The target was the molybdopterin synthase catalytic subunit from Bdelloidea.

Target sequence: MPPVQVIILYFGRLRELTGTSSEKIDFDSSIAYTQQTILDHIIQHRPILKSFLTTNSFRLAVNQQYLLETDLVKFSEQSEVALLPPFGGDELYKRVVAPSCGAVSSFIGITRDNFEGRRVSRLSYEAYEPMALQELNRLCDDARRQFANIEHIAICHRLGDVSISDISVAIYVSGPHRRDVLDAVSFLIEQLKTNVPIWKKEIYEDYEDNSNNNMSTSYCWKENK

Starting minibinder sequence: SRPPAFYLVLIFRPGGMPPRAATVRGPPADGGDPDDAEAELHRRLRAFLDEVDEELERAYRRR

Predicted starting complex, target first:
């Protein structure tokens, strides 16, 4: 059976390890591949990926559909496999690096499994979006006035559900010297939590009795602190 | 159903360039695989960040 060329797409750290965003790898069109045999074949072609793909979580997509562990895939010419690492805060880091900058500082907010003695299964964030964007702009203008030597600022805040240990907010600041950069990050996160209209809903693990309305007692809205 | 997933994003650059602020939205959270929706949300976020970087590169070429 003649081989078919499959396009492998690399994202995030995988792009750095391979030095490319994509490549073509020959697959046998007569074989039904599992997720694991797809990975084994890619590693055989690119052994540098073995450590990362065996020790880190990631997802496979074939022709823009996520692959389940039980799925079997037969490839045709120009089939596409994407290796999708989890999205991390390092994406923003790369956006603020510049030759004029000798320092980068960040704040990364992650979800804890407890708040004020209660077990939390996840957070859910909501925002008044038009005002939240305006306030983020104002905070960054304020930071530039107060910390004259900072250069780049990147801020992302997740809305909707955020699981335990997932990132809810990332702030990155770059500049030539560490003092202003560190101080600007501290200023921005404190002002964001004080002034930007974002609220979090703590969603608890449900251990409360049914004498209360379960819907009214299974979560609590909190200020973004 | 779960609330929709999205990001508030702000990129603020030196040299008098206007900031880029946006809401980057994922696909609707109904009926689909939540991991597919998460991956698509992150593809959209990366696309926005790449667009902002292209604007910066164009500004540097004009100098």
């Amino acid at each position: 059976m003649p081989p078919v060329q499959v396009i492998i797409l690399y994202f995030g750290r995988l792009r750095e390890l391979t030095g490319t965003s994509s490549e073509k790898i020959d697959f046998d069109s007569s074989i039904a591949y599992t997720q694991q045999t797809i990975l084994d074949h890619i590693i055989q072609h690119r052994p540098i990926l073995k450590s990362f793909l065996t020790t880190n979580s990631f997802r496979l997509a074939v022709n823009q559909q996520y692959l389940l562990e039980t799925d079997l895939v037969k490839f045709s010419e120009q089939s596409e496999v994407a290796l999708l690492p989890p999205f991390g805060g390092d994406e923003l880091y790369k956006r603020v690096v510049a030759p004029s900058c000798g320092a980068v500082s960040s704040f990364i907010g992650i979800t804890r499994d407890n708040f004020e003695g209660r077990r939390v299964s996840r957070l859910s964030y909501e925002a008044y979006e038009p005002m939240a964007l305006q306030e983020l702009n104002r905070l960054c203008d304020d930071a530039r006035r107060q910390f004259a030597n900072i250069e780049h600022i990147a801020i992302c805040h997740r809305l909707g559900d955020v699981s335990i240990s997932d990132i809810s907010v990332a702030i990155y600041v770059s500049g030539p010297h560490r003092r202003d950069v560190l101080d600007a990050v501290s200023f921005l996160i404190e002002q964001l939590k004080t002034n930007v209209p974002i609220w979090k809903k703590e969603i608890y693990e449900d251990y409360e009795d049914n004498s209360n309305n379960n819907m009214s007692t299974s979560y609590c809205w909190k200020e973004n602190k | 159903s779960r609330p929709p997933a999205f990001y508030l994003v702000l990129i603020f650059r030196p040299g008098g360039m206007p900031p880029r602020a946006a809401t980057v939205r994922g696909p609707p959270a109904d009926g689909g695989d939540p991991d597919d929706a998460e991956a698509e949300l992150h593809r959209r976020l990366r696309a926005f960040l790449d667009e902002v970087d292209e604007e910066l590169e164009r500004a540097y070429r004009r100098r």

All structures and binding outcomes described here were predicted computationally, and none was measured.

## Design 1: Y7L and D35A

Binder Y7, in the first strand, lay against target R158, while D35, in the helix, only grazed target R59 and Y66. When Y7L and D35A were applied to the binder, predicted binding went up, and both were carried forward.

The pose shifted, and L7 took the place formerly held by binder L8, packing against target E129, L133, L159 and I198 and forming a backbone hydrogen bond with H157. The strand had slipped by one residue along the target. Leucine probably suited this largely nonpolar site and favored the new register, although its effect was not separated from that of A35, which made no steady contact.

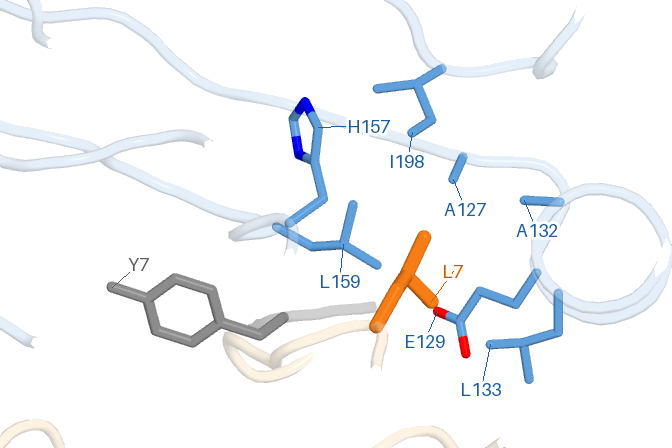
Y7L, with the old side chain in gray, the new one in orange and target residues including E129, L133, H157, L159 and I198 in blue. Throughout, dashed lines are the polar contacts of just the one model drawn; the text follows the consensus of the predictions, so the two can differ.

## Design 2: F12N and A35E

Binder loop residue F12 rested on target R95 and H152, and A35 had no lasting partner. Binding-wise, the F12N and A35E variant was predicted to be impaired relative to design 1.

N12 touched target C140 and hydrogen-bonded to R144 and the I153 backbone, while E35 met target F11. Binder F6 displaced A5 as the backbone partner of target L159. The strand had thus returned to its starting register, which may have outweighed the new polar contacts.

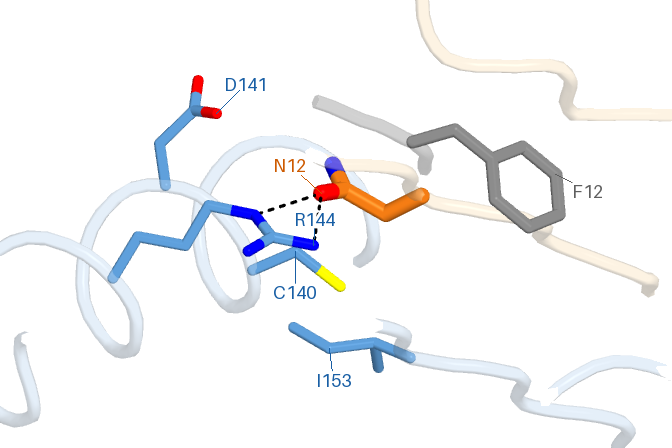
F12N near target C140, D141, R144 and I153, with the old binder laid onto the new pose.

## Design 3: R13I and A35I

Binder loop residue R13 packed against target E151, hydrogen-bonded to I150 and H152, and sat near the like charge of R144; A35 made no steady contact. Predicted binding with R13I and A35I worsened.

I13 still engaged target E151 and H152 but could not supply the side-chain hydrogen bond to I150. I35 found no partner, and binder L49 lost its hydrogen bond to target R95. Relieving the charge repulsion was apparently not enough, though the contacts did not establish a cause.

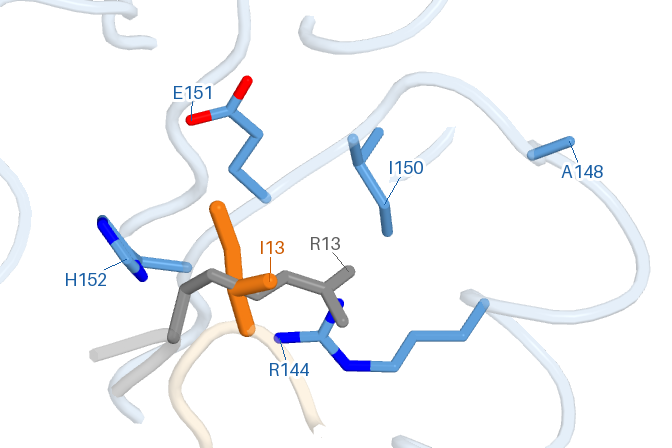
R13I beside target R144, I150, E151 and H152.

## Design 4: F12W and R46I

Binder F12 contacted target R95 and H152, whereas helix residue R46 had no consistent contact. With F12W and R46I applied, computed binding went down.

W12 packed against target R144 and I153 and paired with the I153 backbone, and I46 touched target E91. As in design 2, the strand slid back to its starting register, a plausible source of the loss.

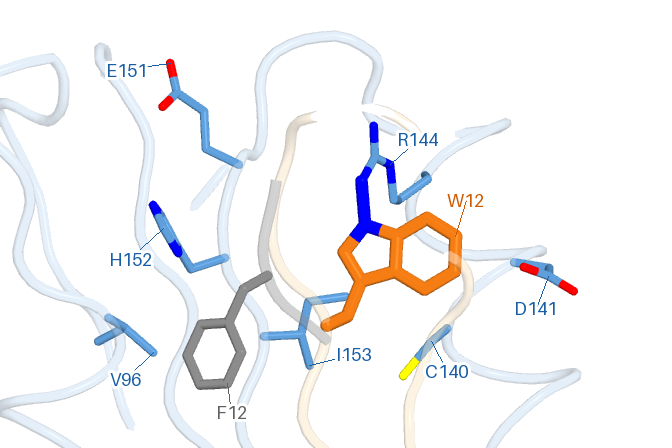
F12W among target C140, D141, R144, H152 and I153.

## Design 5: R2H and Y60S

Near the binder's N terminus, R2 formed a salt bridge with target E129, and late in the helix Y60 hydrogen-bonded to target H152. In terms of predicted binding, the R2H and Y60S variant was impaired.

H2 lay against target E126 instead, S60 made no steady contact, and binder R13 lost its bond to target I150. Histidine is mostly uncharged and serine is short, so the loss of either polar interaction could have contributed.

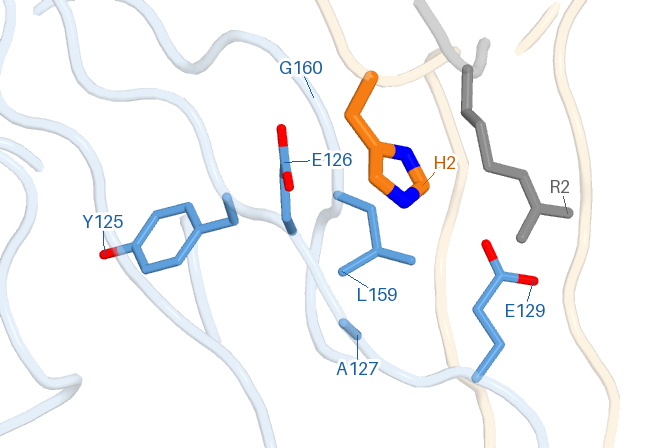
R2H near target E126, E129 and L159, with the old binder superposed on the new pose.

## Design 6: A5F and E38M

Binder strand residue A5 packed against target L159 and paired with its backbone, while helix residue E38 formed a salt bridge with target R158. Predicted binding with A5F and E38M worsened sharply.

The binder could not be placed reliably, so no new contacts could be assigned. Crowding at the start of the strand, removal of the charge facing target R158, or both may have been responsible.

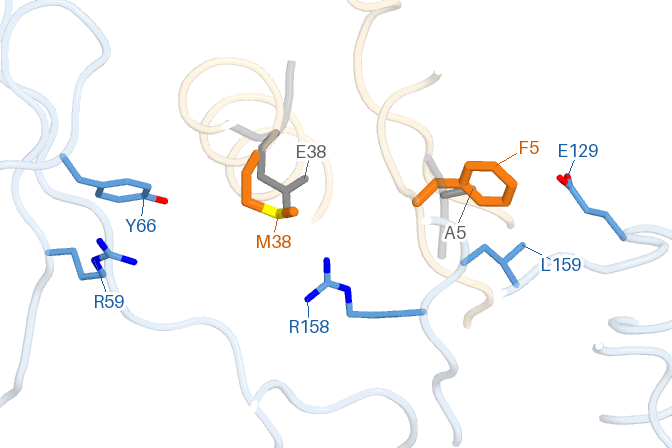
A5F and E38M, shown with target R59, Y66, E129, R158 and L159.

## Design 7: T23Y and L45W

T23, in the binder's second strand, hydrogen-bonded to target E129, and helix residue L45 had no steady contact in the best design so far. When T23Y and L45W were introduced, modelled binding went down.

Y23 kept the bond to target E129 and added packing, while W45 reached target F87, L92 and C156 and hydrogen-bonded to E91. However, binder L49 lost its hydrogen bond to target R95, and binder D50 its salt bridge there. The bulky indole may have gained its contacts by unsettling the next helical turn.

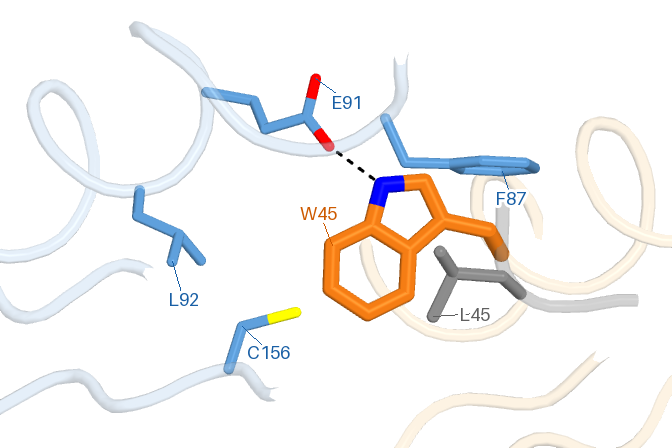
L45W beside target F87, E91, L92 and C156.

## Design 8: F6Y and V9L

In the binder's first strand, F6 lay against target F87, C156 and R158, and V9 touched target L136 and paired with the I155 backbone. Binding-wise, the F6Y and V9L variant was computed to be impaired.

Y6 added a hydrogen bond to target R158, and L9 extended to target N137 and C140. Farther along, binder I11 and R13 lost hydrogen bonds to target R144 and I150, respectively. A larger residue at position 9 may have displaced the end of the strand, although F6Y could also have contributed.

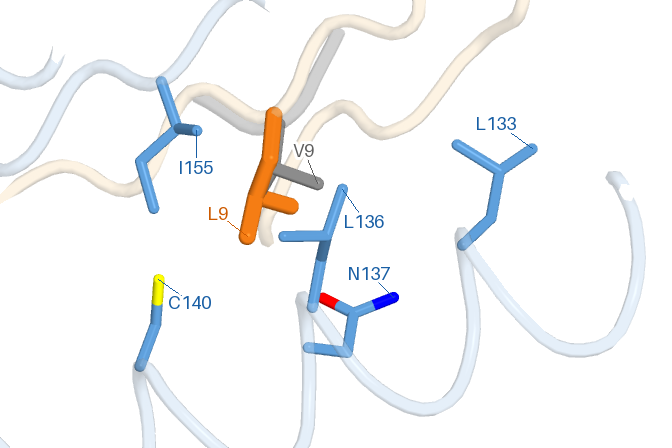
V9L among target L133, L136, N137, C140 and I155.

## Design 9: F12E and A35F

Binder F12 sat against target R95 and H152, and A35 lacked a regular partner. Modelled binding with F12E and A35F worsened, leaving design 1 as the best design so far.

E12 formed a salt bridge with target R144 but lay close to the negatively charged D141, and F35 merely brushed target Q64. The strand again reverted to its starting register, which, together with the repulsion, probably offset the salt bridge.

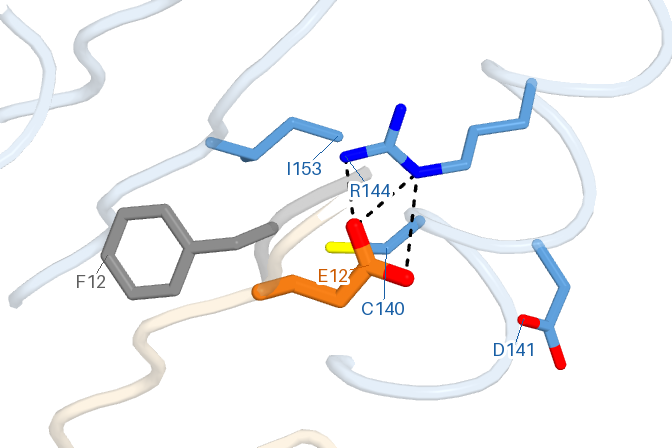
F12E near target C140, D141, R144 and I153, with the old binder overlaid on the new pose.

## Design 10: I11N and R13P

Binder I11 packed against target C140 and made backbone hydrogen bonds to R144 and I153. Binder R13 contacted target I150, E151 and H152, close to the positive R144. Once I11N and R13P were applied, predicted binding went up, and both were carried forward.

N11 retained the isoleucine's contacts and added side-chain hydrogen bonds to target N137, D141 and R144. P13 touched only target E151, and binder V9 and P19 gained packing against target N137. An amide likely suited this polar helix face, and proline may have stiffened the loop while removing a repulsion, but neither was tested alone.

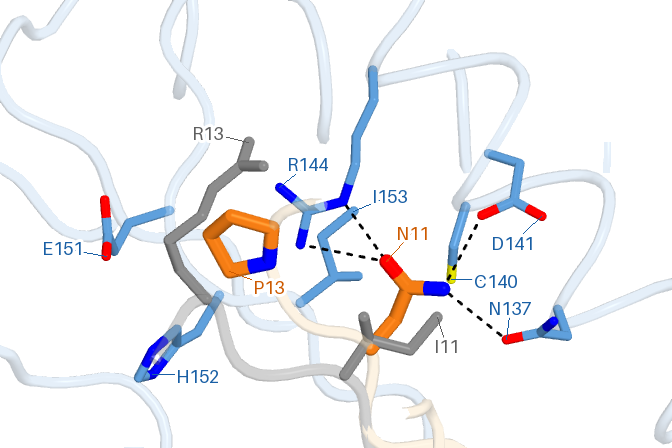
I11N and R13P with target N137, C140, D141, R144 and E151.

## Design 11: N11H and F12W

Binder N11 hydrogen-bonded to target N137, D141 and R144, and F12 rested on target H152. In predicted binding, the N11H and F12W variant was essentially unchanged from design 10, which was retained.

H11 kept the bonds to target D141 and R144, though not N137, and W12 stayed on target H152. Unlike in design 4, tryptophan came without a register shift, perhaps because a polar residue at position 11, or P13, now steadied the strand.

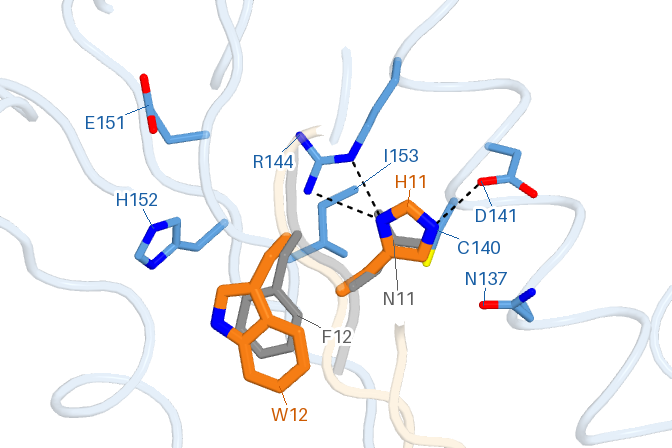
N11H and F12W beside target N137, D141, R144 and H152.

## Design 12: G16L and D36A

Neither G16, in a binder loop, nor D36, in the binder helix, touched the target consistently. Predicted binding with G16L and D36A improved, and this became the best design so far.

L16 only grazed target H152, and A36 made no steady contact, so the contacts did not explain the gain. An effect on the binder's own fold was possible, since alanine favors helices more than aspartate does.

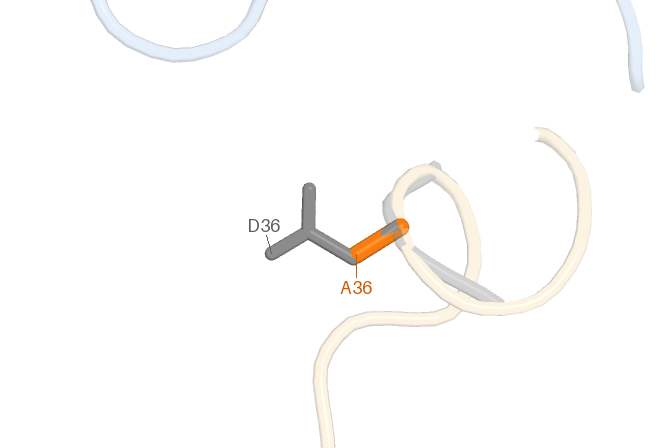
D36A, with the old binder laid onto the new pose and no target residue near enough to be drawn.

## Design 13: A22F and L56M

A22, in the binder's second strand, lightly touched target L133, and helix residue L56 packed against target H152. When A22F and L56M were applied, computed binding stayed roughly flat, and neither was kept.

F22 still only skimmed target L133, and M56 remained on target H152, where binder P13 replaced F12 as a packing partner. The new side chains apparently offered the target little that the old ones had not.

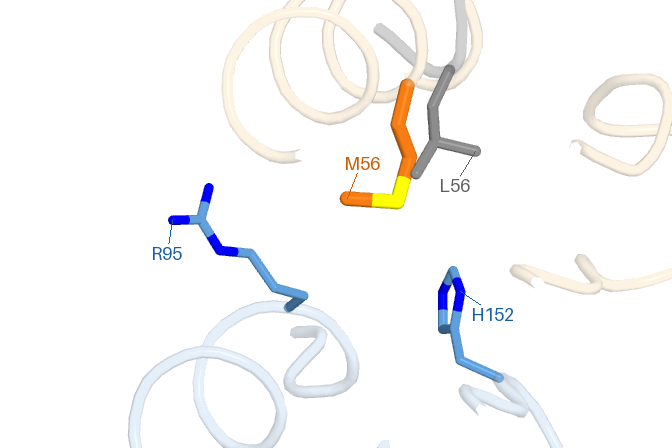
L56M next to target R95 and H152.

## Design 14: L41F and R43A

In the binder helix, L41 made marginal contact with target R158, and R43 had no stable partner. Binding-wise, the L41F and R43A variant was predicted to be about the same, and it was not carried forward.

F41 packed against target R158, while A43 remained unengaged. Extra packing on an arginine already held by binder F6 and E38 seemed to add little.

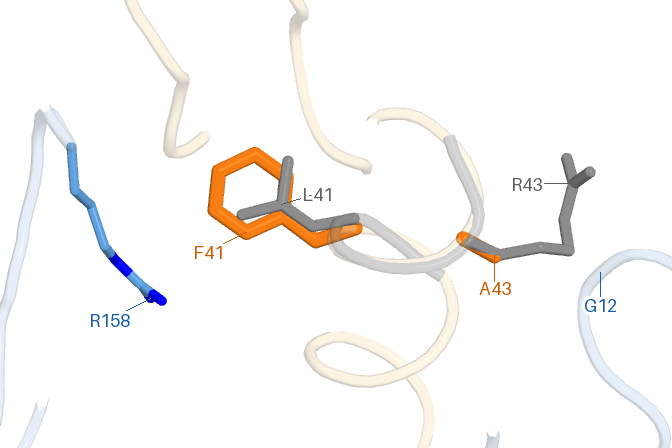
L41F and R43A with target G12 and R158, the old binder superposed on the new pose.

## Design 15: E38W and E40D

Binder E38 formed the salt bridge with target R158, whereas its helix neighbor E40 made no steady contact. Predicted binding with E38W and E40D worsened greatly.

W38 packed against target L84 and R158 without pairing charges, and D40 found no partner. Binder L49 lost its packing on target L92 and its bond to R95, although binder R2 gained a salt bridge with target E126. Both designs lacking E38 fared far worse, suggesting that its salt bridge mattered, though each carried a second replacement.

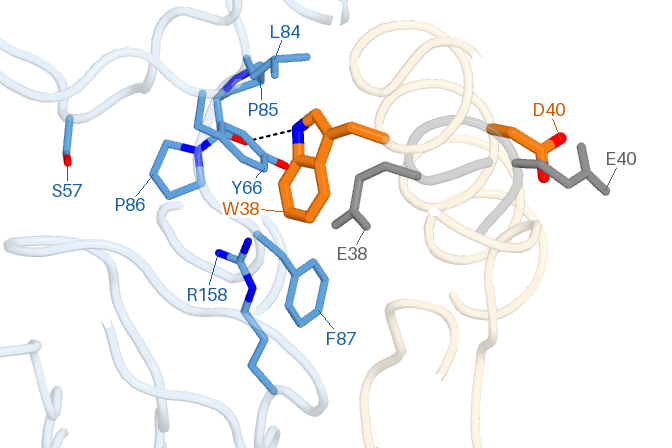
E38W and E40D near target Y66, L84, F87 and R158.

## Design 16: A5L and V9F

Binder A5 paired with target L159, and V9 paired with target I155 while packing against L136 and N137. With A5L and V9F applied, expected binding went down.

L5 preserved the alanine's contacts, and F9 additionally reached target C140. However, binder N11 lost its hydrogen bonds to target N137 and D141, and binder L7 lost contact with target I198. As in design 8, extra bulk at position 9 probably disturbed its neighbors, although A5L could not be excluded.

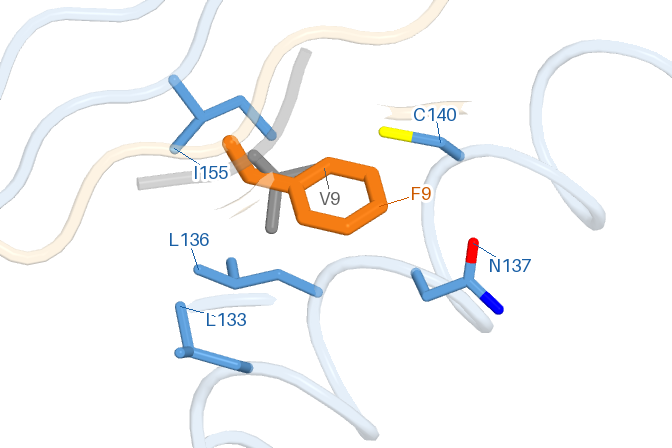
V9F among target L133, L136, N137, C140 and I155.

## Overall best design and the target's preferences

Design 12 was the best overall, with far better predicted binding than the start. It carried Y7L, I11N, R13P, G16L, D35A and D36A.

Final sequence: SRPPAFLLVLNFPPGLMPPRAATVRGPPADGGDPAAAEAELHRRLRAFLDEVDEELERAYRRR

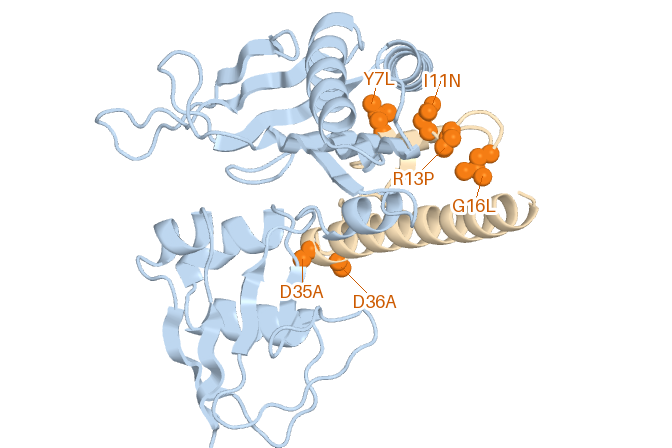
The whole final complex, with the target in pale blue, the binder in pale orange and side chains that differ from the start as orange spheres.

The predictions favored a binder strand, residues 5 to 11, paired with the target backbone from L159 to I153. Along it, they favored leucine at position 7 for the nonpolar site at target L133, L159 and I198, a compact valine at 9, and a hydrogen-bonding asparagine or histidine at 11, facing target D141 and R144. The best designs also kept a small residue at 5, an aromatic at 12 against target H152, and proline at 13.

On the binder helix, the predictions favored an acidic residue at 38 opposite target R158, with L49, D50 and D53 gathered around target R95 and Y60 reaching target H152. They disfavored losing the charge at 38, adding bulk at 5, 9 or 45, and changes at 12 that returned the strand to its starting register, even where new contacts formed. Because replacements were made in pairs, these preferences for single positions remained inferences.